Side-chain changes in a nanobody against a BrnT family toxin

The target is a BrnT family toxin from a Terriglobia bacterium.

Target sequence: MNFDWDDANRKHVARHAIGQEEAEDALLIEPSEFELQDHDREDRGLCFGRSRRGRLLTVFYTVRRGKTRVVTAYDMTKEQQLLYFEGQ

Starting nanobody (the binder), numbered sequentially: QVQLQESGGGLVQAGGSLRLSCAASGRTFSAFAMGWFRQAPGKEREFVAAVSGPDGRTYNADSVKGRFTISRDNAKNTVSLQMNSLKPEDTAVYYCAAGFEVYEDSSEYDYWGQGTQVTVSS

Here is the predicted structure of the unmutated complex.
């Protein structure tokens, strides 16, 4: 998976105290993915996943030109954790 | 996929109140930020209020601050807009939207309802 990082999205996820590697891990390590459809947008997704250290994350991302861009990420709520573990 | 349906619009006298509701479908409702936008004839769609997914923090446009209150109920998959002290300038079609985070820019939202008309007479 090829990731598209710049200062904008790196700083955005850092607002939630989430590092670039953690957000990437959530998309790579046992993800539960939900495709989102949009009239005028590239492919977009919602992922529940985990970091290599076990942090449970919700990640919103886009895919364009074969690259995955993390738009935002934050810690799963309890409800989201239930959805994630039910999907495992 | 999320589907959104607004209700609660209508005709109301200036100074009156209305409560809009937006019913959402889908298992992932709690992950989305939810917003209300409005559009009067001949004008661009305008941010009204939003509520964050993860922490439930609310945001209001300056023009409605103190008069409108957004809230969400994740158990019922609904978001509501309580509108008090309505003015003729509040007349518009009101739209519910769902997106990744709270944005004032309507182009950032992924899912939209069909809209509900609010008409405030003087």
């Amino acid at each position: 998976m090829n990731f598209d990082w710049d200062d904008a999205n790196r700083k955005h996820v850092a607002r939630h105290a989430i590092g670039q590697e953690e957000a990437e891990d959530a998309l790579l390590i046992e993800p539960s993915e939900f495709e989102l459809q949009d009239h005028d947008r590239e492919d977009r997704g919602l992922c529940f996943g985990r970091s290599r250290r076990g942090r449970l994350l919700t990640v919103f991302y886009t895919v364009r030109r074969g690259k995955t861009r993390v738009v935002t990420a934050y810690d799963m709520t309890k409800e989201q954790q239930l959805l994630y573990f039910e999907g495992q | 996929q999320v589907q959104l349906q607004e209700s609660g619009g209508g005709l109301v006298q200036a100074g009156g109140s209305l409560r809009l509701s937006c019913a959402a479908s889908g298992r992932t409702f709690s992950a989305f930020a939810m917003g209300w936008f409005r559009q009067a004839p001949g004008k661009e769609r305008e941010f009204v209020a939003a509520v964050s997914g993860p922490d439930g923090r609310t945001y209001n446009a300056d023009s409605v601050k103190g008069r409108f209150t957004i809230s969400r109920d994740n158990a019922k998959n609904t978001v509501s807009l309580q509108m008090n002290s309505l003015k003729p300038e509040d007349t518009a079609v009101y739209y519910c939207a769902a997106g990744f985070e709270v944005y004032e820019d309507s182009s950032e939202y992924d899912y939209w309802g069909q809209g509900t008309q609010v008409t405030v007479s003087s």

All structures and binding effects here are computed predictions, not measurements.

1. Q: The starting nanobody is the first template, the design to which changes are made. What does S to K at position 107, in CDR3, do? A: Predicted binding is unchanged, and the template stays. Neither serine nor lysine makes lasting contact with the target, so the added charge appears to have no partner.

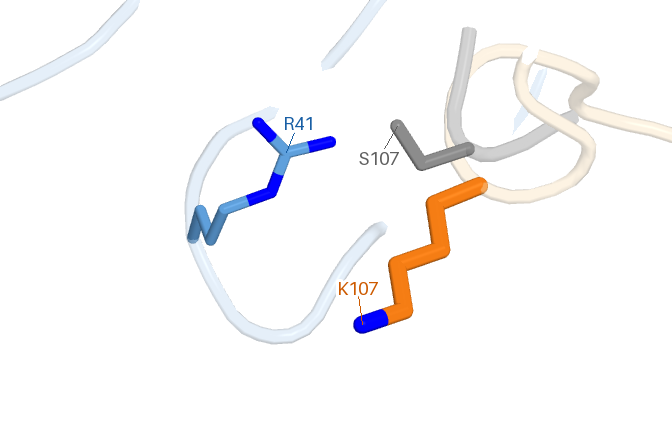
S to K at position 107 near target R41, with the old side chain gray, the new one orange and target residues blue. Dashes in these pictures mark polar contacts in a single prediction; the text counts only contacts that most of the models share.

2. Q: How do F to H at position 100 and E to H at position 101, both in CDR3, fare? A: The variant is inferior by the score and is dropped. F100 lies against target L36, R44, F60 and V71, whereas the more polar H100 keeps only F60 and V71. E101 hydrogen-bonds to target H12 and T72, but H101 makes no stable contact. Either loss could be responsible.

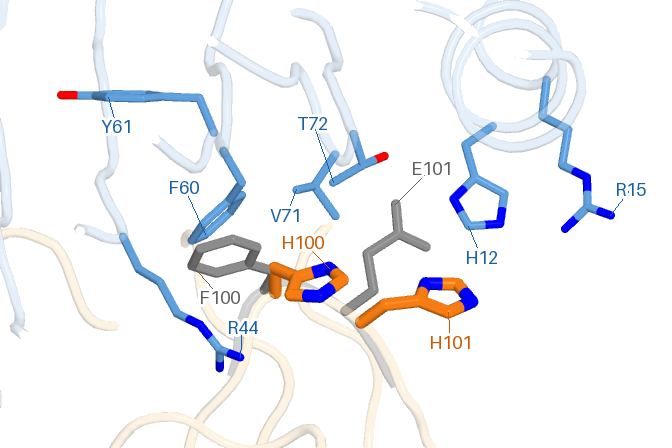
Histidines at positions 100 and 101, with target H12, R44, F60, V71 and T72.

3. Q: What follows from S to G at position 30, in CDR1? A: Predicted binding is unchanged, so serine stays. S30 only grazes E79 and Q80 on a target helix, and glycine still grazes Q80. The serine side chain seems to contribute little.

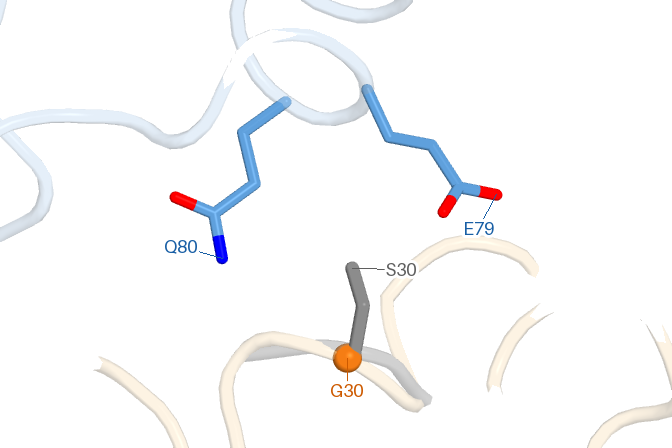
S to G at position 30, with target E79 and Q80.

4. Q: What if T to I at position 28 and S to G at position 30, in CDR1, join E to K at position 104, in CDR3? A: The variant ties with the template, which is kept. I28 retains threonine's contacts with target F34 and L46 and reaches F48, a hydrophobic match that brings no net gain here. G30 skims target Y74 and Q80, and position 104 has no settled contact with either charge.

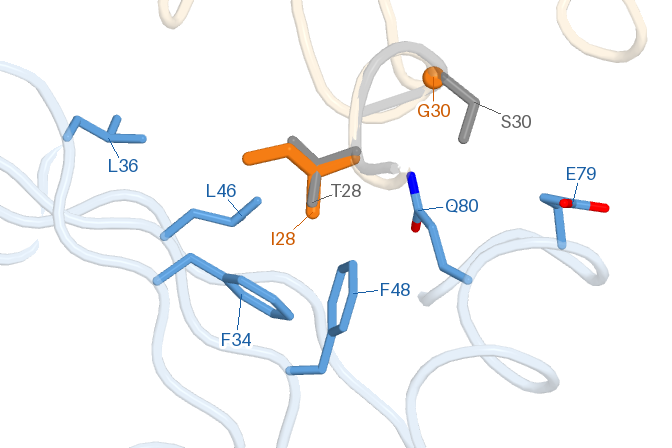
T to I at position 28 and S to G at position 30, with target F34, L46, F48 and Q80.

5. Q: What is the effect of F to I at position 100 with E to N at position 101? A: Predicted binding stays level, and neither change is kept. I100 holds target R44, F60 and V71 but not L36, while N101 retains only the hydrogen bond to target H12. Binder D110 stops packing against target R44, but binder E108 gains a salt bridge and a backbone hydrogen bond there, perhaps offsetting the losses.

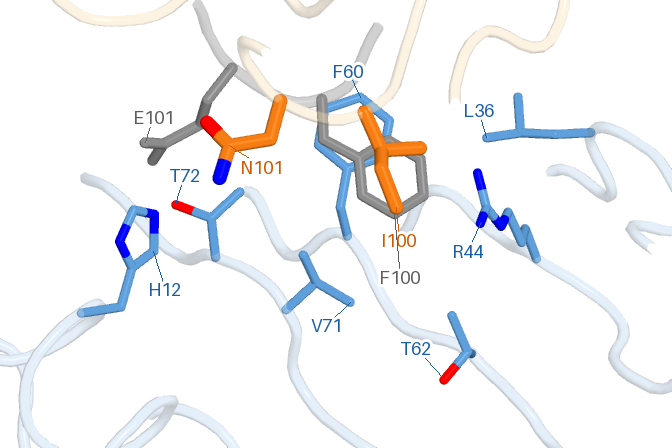
F to I at position 100 and E to N at position 101, with target H12, R44, F60 and V71.

6. Q: How does F to L at position 100 fare alone? A: It is predicted to impair binding and is discarded. Leucine keeps target R44, F60 and V71 and loses L36. Isoleucine has the same partners in variant 5 without a net penalty, so the contacts alone do not explain this result.

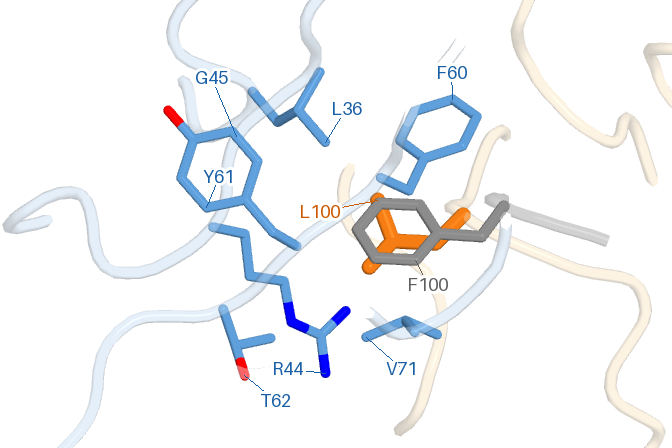
F to L at position 100, with target L36, R44, F60 and V71.

7. Q: What does P to T at position 54, in CDR2, do? A: Predicted binding is reduced, so proline stays. Both residues rest against Y74 on a target strand. The contacts offer no explanation, though a branched, polar side chain may fit this spot poorly.

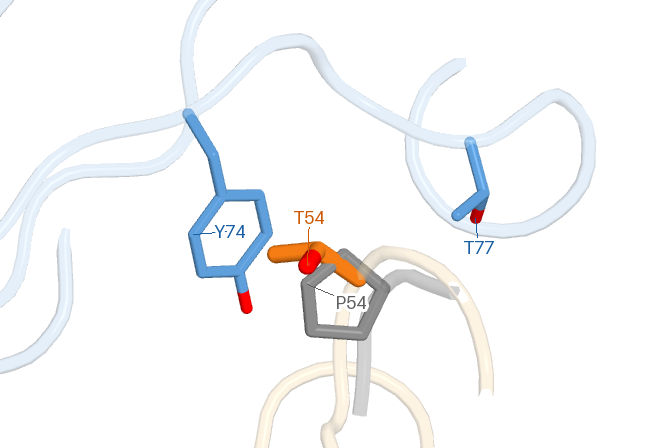
P to T at position 54, with target Y74 and T77.

8. Q: What happens with E to H at position 101 alone? A: The score is about the same, and the template stands. Histidine lies against target H12 and T72 without glutamate's hydrogen bonds, so those bonds seem dispensable here. This suggests that the decline in variant 2 comes from H100, alone or in combination with H101.

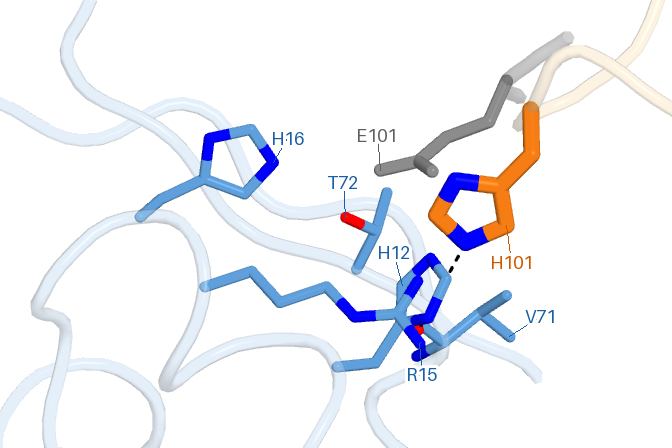
E to H at position 101, with target H12, H16 and T72.

9. Q: How do F to Y at position 32, in CDR1, and P to A at position 54 fare together? A: The variant is superior by the score and becomes the template. Y32 keeps an aromatic ring against target F60 but leaves L36, and A54 still meets target Y74. Binder R27 loses target L83, and binder F100 loses target L36. These losses do not explain the gain, and neither change can be credited separately.

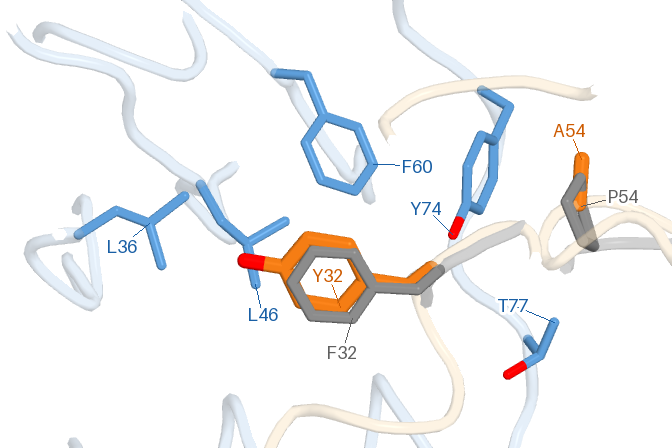
F to Y at position 32 and P to A at position 54, with target L36, F60 and Y74.

10. Q: What comes of G to Q at position 53, in CDR2, with E to N at position 101? A: The pair is predicted to destabilize the complex and is dropped. G53 just brushes target Y74, T77 and Q80, whereas glutamine presses against Y74. N101 hydrogen-bonds to target H12 but only touches T72. Binder R27 regains target L83, while the binder's framework N74 loses a hydrogen bond to target E79. Q53 may shift the fit, but its effect is not isolated.

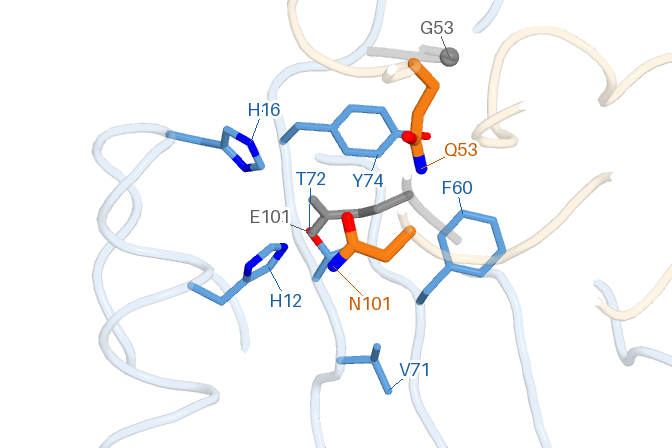
G to Q at position 53 and E to N at position 101, with target H12, T72 and Y74.

11. Q: What about G to N at position 53 with Y to L at position 111, in CDR3? A: Predicted binding is greatly reduced, and the template stays. N53 packs against and hydrogen-bonds to target Y74, and binder R27 regains target L83. Y111 only skims target Q37 and H39, and leucine skims Q37. Since position 111 has little contact to lose, position 53 is the likelier cause despite its new bond.

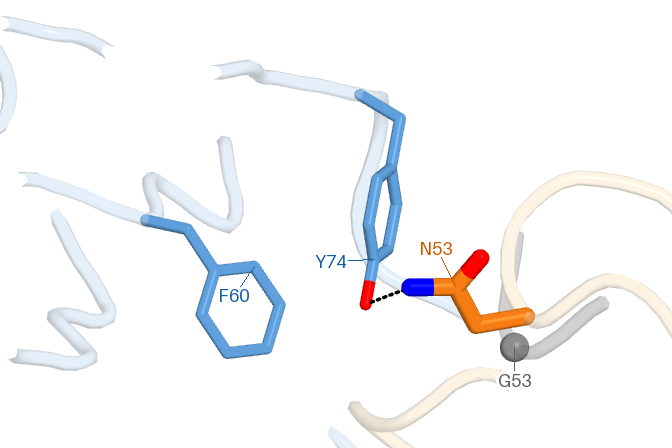
G to N at position 53, with target F60 and Y74.

12. Q: What does G to R at position 53 do alone? A: It is far inferior by the score, so glycine remains. Arginine lies against target Y74, and binder N74 again loses its bond to target E79, although binder R27 and F100 regain target L83 and L36, respectively. Every replacement of G53 accompanies a decline, suggesting that the site needs glycine's small size or backbone flexibility.

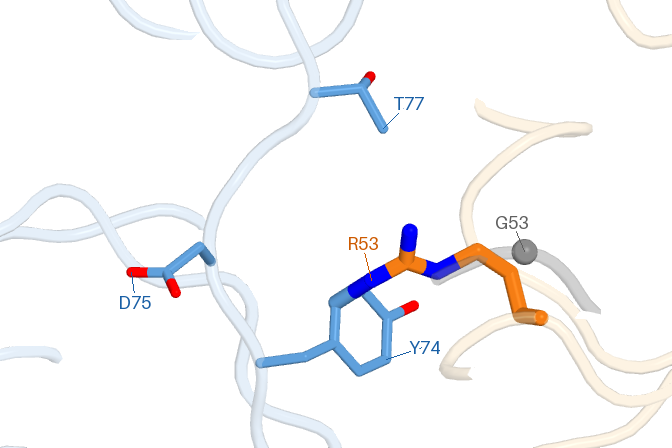
G to R at position 53, with target Y74, D75 and T77.

13. Q: What is the result of S to V at position 30? A: Predicted binding is improved, and this variant becomes the template. Valine keeps the backbone hydrogen bond that S30 now makes to target Q80 and adds packing against E79 and Q80, probably covering their nonpolar stems as serine and glycine cannot. Binder R27 also gains target L83, binder A31 meets target Q80, and binder Y111 hydrogen-bonds to target E35.

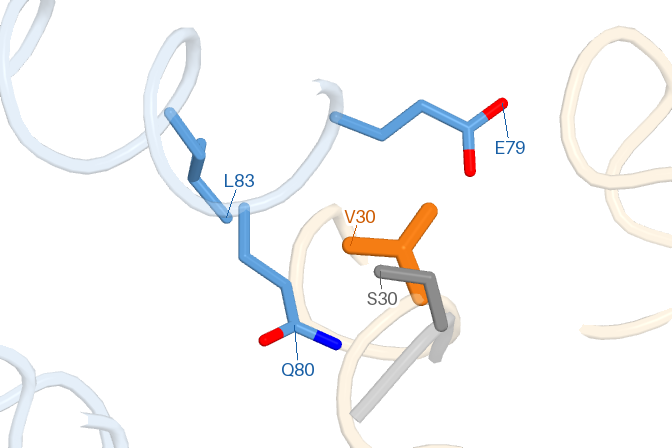
S to V at position 30, with target E79, Q80 and L83.

14. Q: How do V to Q at position 30 and A to S at position 54 compare? A: Predicted binding is unchanged, so V30 and A54 stay. Q30 covers target E79, Q80 and L83 and hydrogen-bonds to the Q80 backbone, while S54 still meets target Y74. Binder R27 loses target L83, and binder A31 loses target L46 and Q80, so gains and losses may cancel.

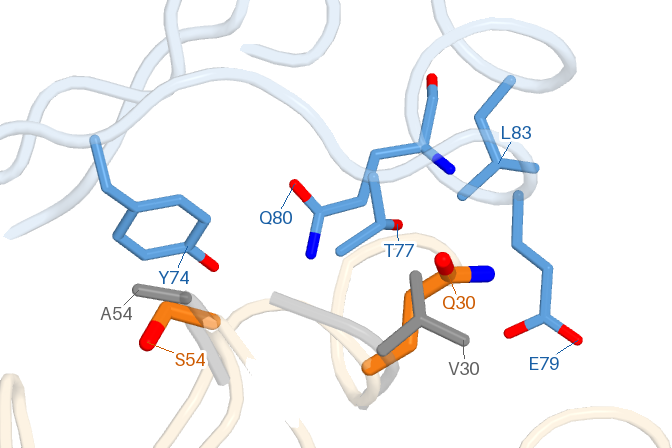
V to Q at position 30 and A to S at position 54, with target Y74, E79, Q80 and L83.

15. Q: What follows from T to V at position 28 with F to L at position 100? A: The variant is predicted to impair binding severely and is set aside. V28 keeps target F34 and L46 but lacks the hydroxyl with which T28 now bonds to target E35. L100 keeps target F60 and V71 but loses R44. Binder A31 loses target Q80, and binder Y111 loses hydrogen bonds to target E35 and Q37. L100 is unfavorable in variant 6, so valine's share is uncertain.

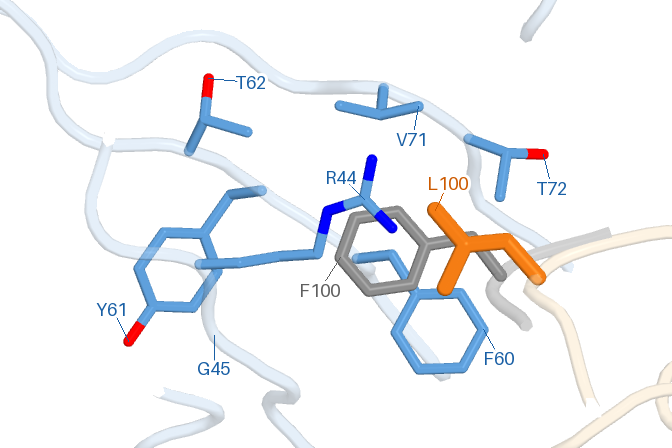
F to L at position 100, with target R44, F60 and V71.

16. Q: What if T to N at position 28 accompanies F to L at position 100? A: The variant is far inferior by the score and is dropped. No reliable binding arrangement emerges, so its contacts cannot be read. Polar asparagine may suit target F34 and L46 poorly, compounding the effect of L100.

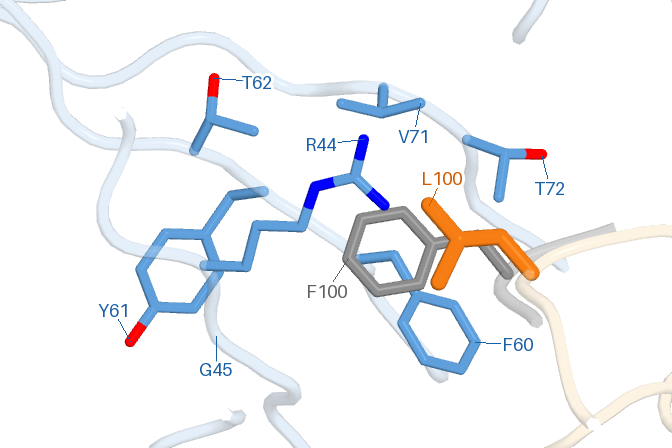
F to L at position 100, with target R44, F60, V71 and T72.

17. Q: What do A to Y at position 31 and Y to Q at position 32 do in CDR1? A: Predicted binding is sharply reduced, and the template stays. The variant cannot be placed on the target with confidence. In the template, A31 nestles against target L46, F48 and Q80 with a backbone hydrogen bond to Y74, while Y32 contacts target L46 and F60 and bonds to E35. Crowding at 31, loss of the ring at 32, or both could be responsible.

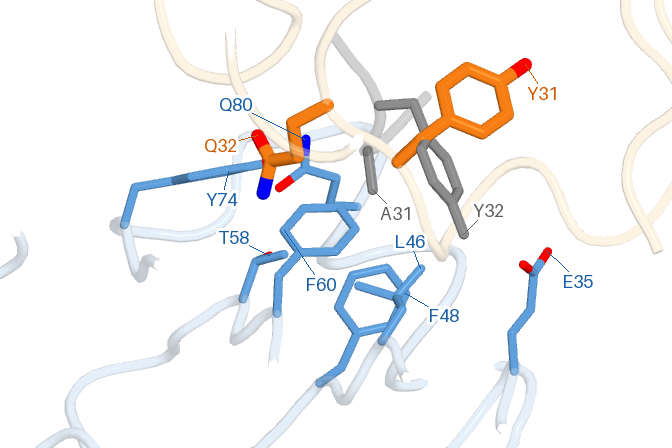
A to Y at position 31 and Y to Q at position 32, overlaid on the template's pose with target L46, F48, F60 and Y74.

18. Q: How do T to L at position 28, F to P at position 100 and D to Y at position 110, in CDR3, fare? A: Together they are predicted to stabilize the complex greatly, and the variant becomes the template. L28 gives up target E35 and covers the hydrophobic F34, L46 and F48. P100 leaves target R44 but keeps F60 and V71, and may stiffen the loop. Y110 trades aspartate's salt bridge with target R44 for packing against R44 and L36. Binder E101 gains a hydrogen bond to target H16, and binder Y111 exchanges its earlier bonds for one to the target Q37 backbone and contact with D38. Broader nonpolar contact plausibly helps, but no change is isolated.

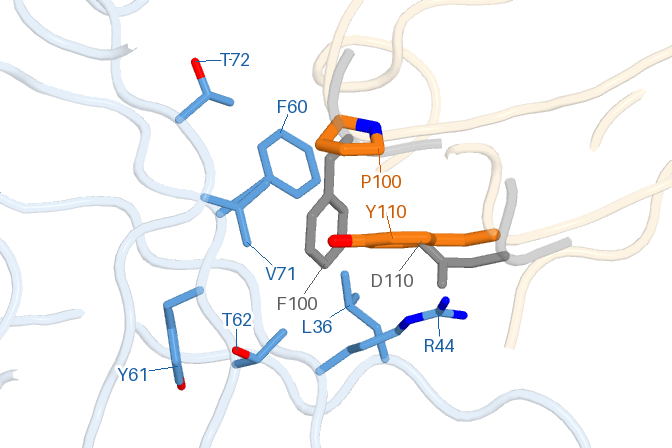
F to P at position 100 and D to Y at position 110, with target L36, R44, F60 and V71.

19. Q: What happens with P to A at position 100 and Y to D at position 110? A: Predicted binding is much reduced, and the template is kept. A100 touches target F60 but loses V71. D110 restores the salt bridge to target R44 and makes a backbone hydrogen bond with H39, but loses L36. CDR1 also shifts: binder R27 swaps target L83 for a salt bridge to E33, L28 moves from target F34 to E33 and E35, and A31 loses target Q80. The salt bridges apparently cannot replace the packing, though the roles of P100 and Y110 remain entangled.

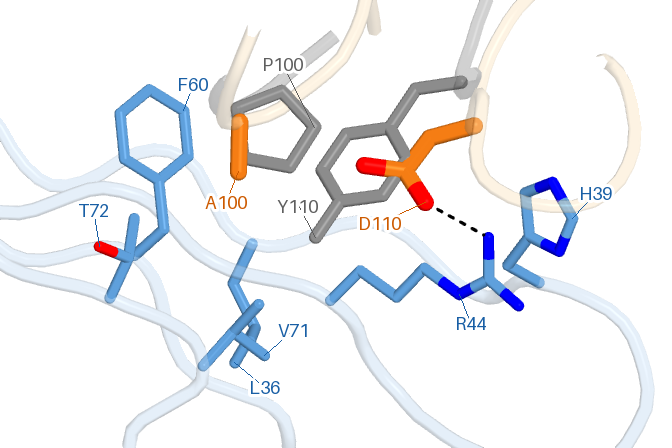
P to A at position 100 and Y to D at position 110, with target L36, R44, F60 and V71.

The best design is variant 18, far superior to the start by the score and with a confidently predicted interface. It carries L28, V30, Y32, A54, P100 and Y110.

Final sequence: QVQLQESGGGLVQAGGSLRLSCAASGRLFVAYAMGWFRQAPGKEREFVAAVSGADGRTYNADSVKGRFTISRDNAKNTVSLQMNSLKPEDTAVYYCAAGPEVYEDSSEYYYWGQGTQVTVSS

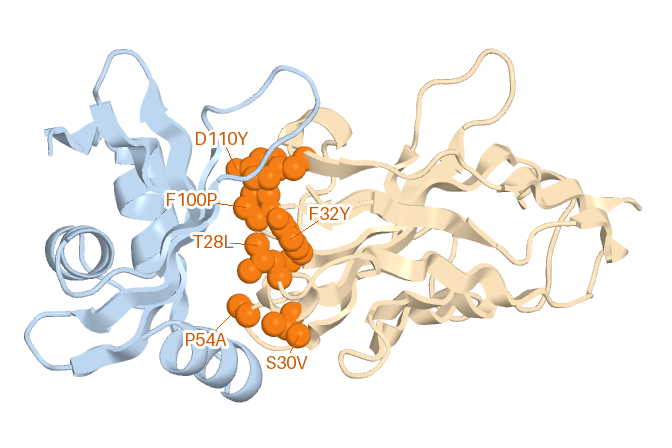
The final complex, with the target pale blue, the binder pale orange and side chains that differ from the start as orange spheres.

The predictions favor a binder that covers the target's hydrophobic strand surface. In CDR1, that means L28 against target F34, L46 and F48, a small A31 beside L46 and F48, and an aromatic Y32 against L36 and F60. Position 30 benefits from a side chain such as valine that reaches the target helix at E79 and Q80. In CDR2, the predictions favor glycine at 53 and a small residue at 54, next to target Y74. In CDR3, they favor P100 on target F60 and V71 together with Y110 on L36 and R44. Binder E101 adds hydrogen bonds to target H12, H16 and T72, though histidine is tolerated there in the starting design. Apart from V30, the retained changes are supported only in combination.

The predictions argue against side chains at 53, threonine at 54, leucine and probably histidine at 100, and the pairings of Y31 with Q32 and A100 with D110. Lysine at 104 or 107, which makes no lasting contact with the target, brings no predicted gain.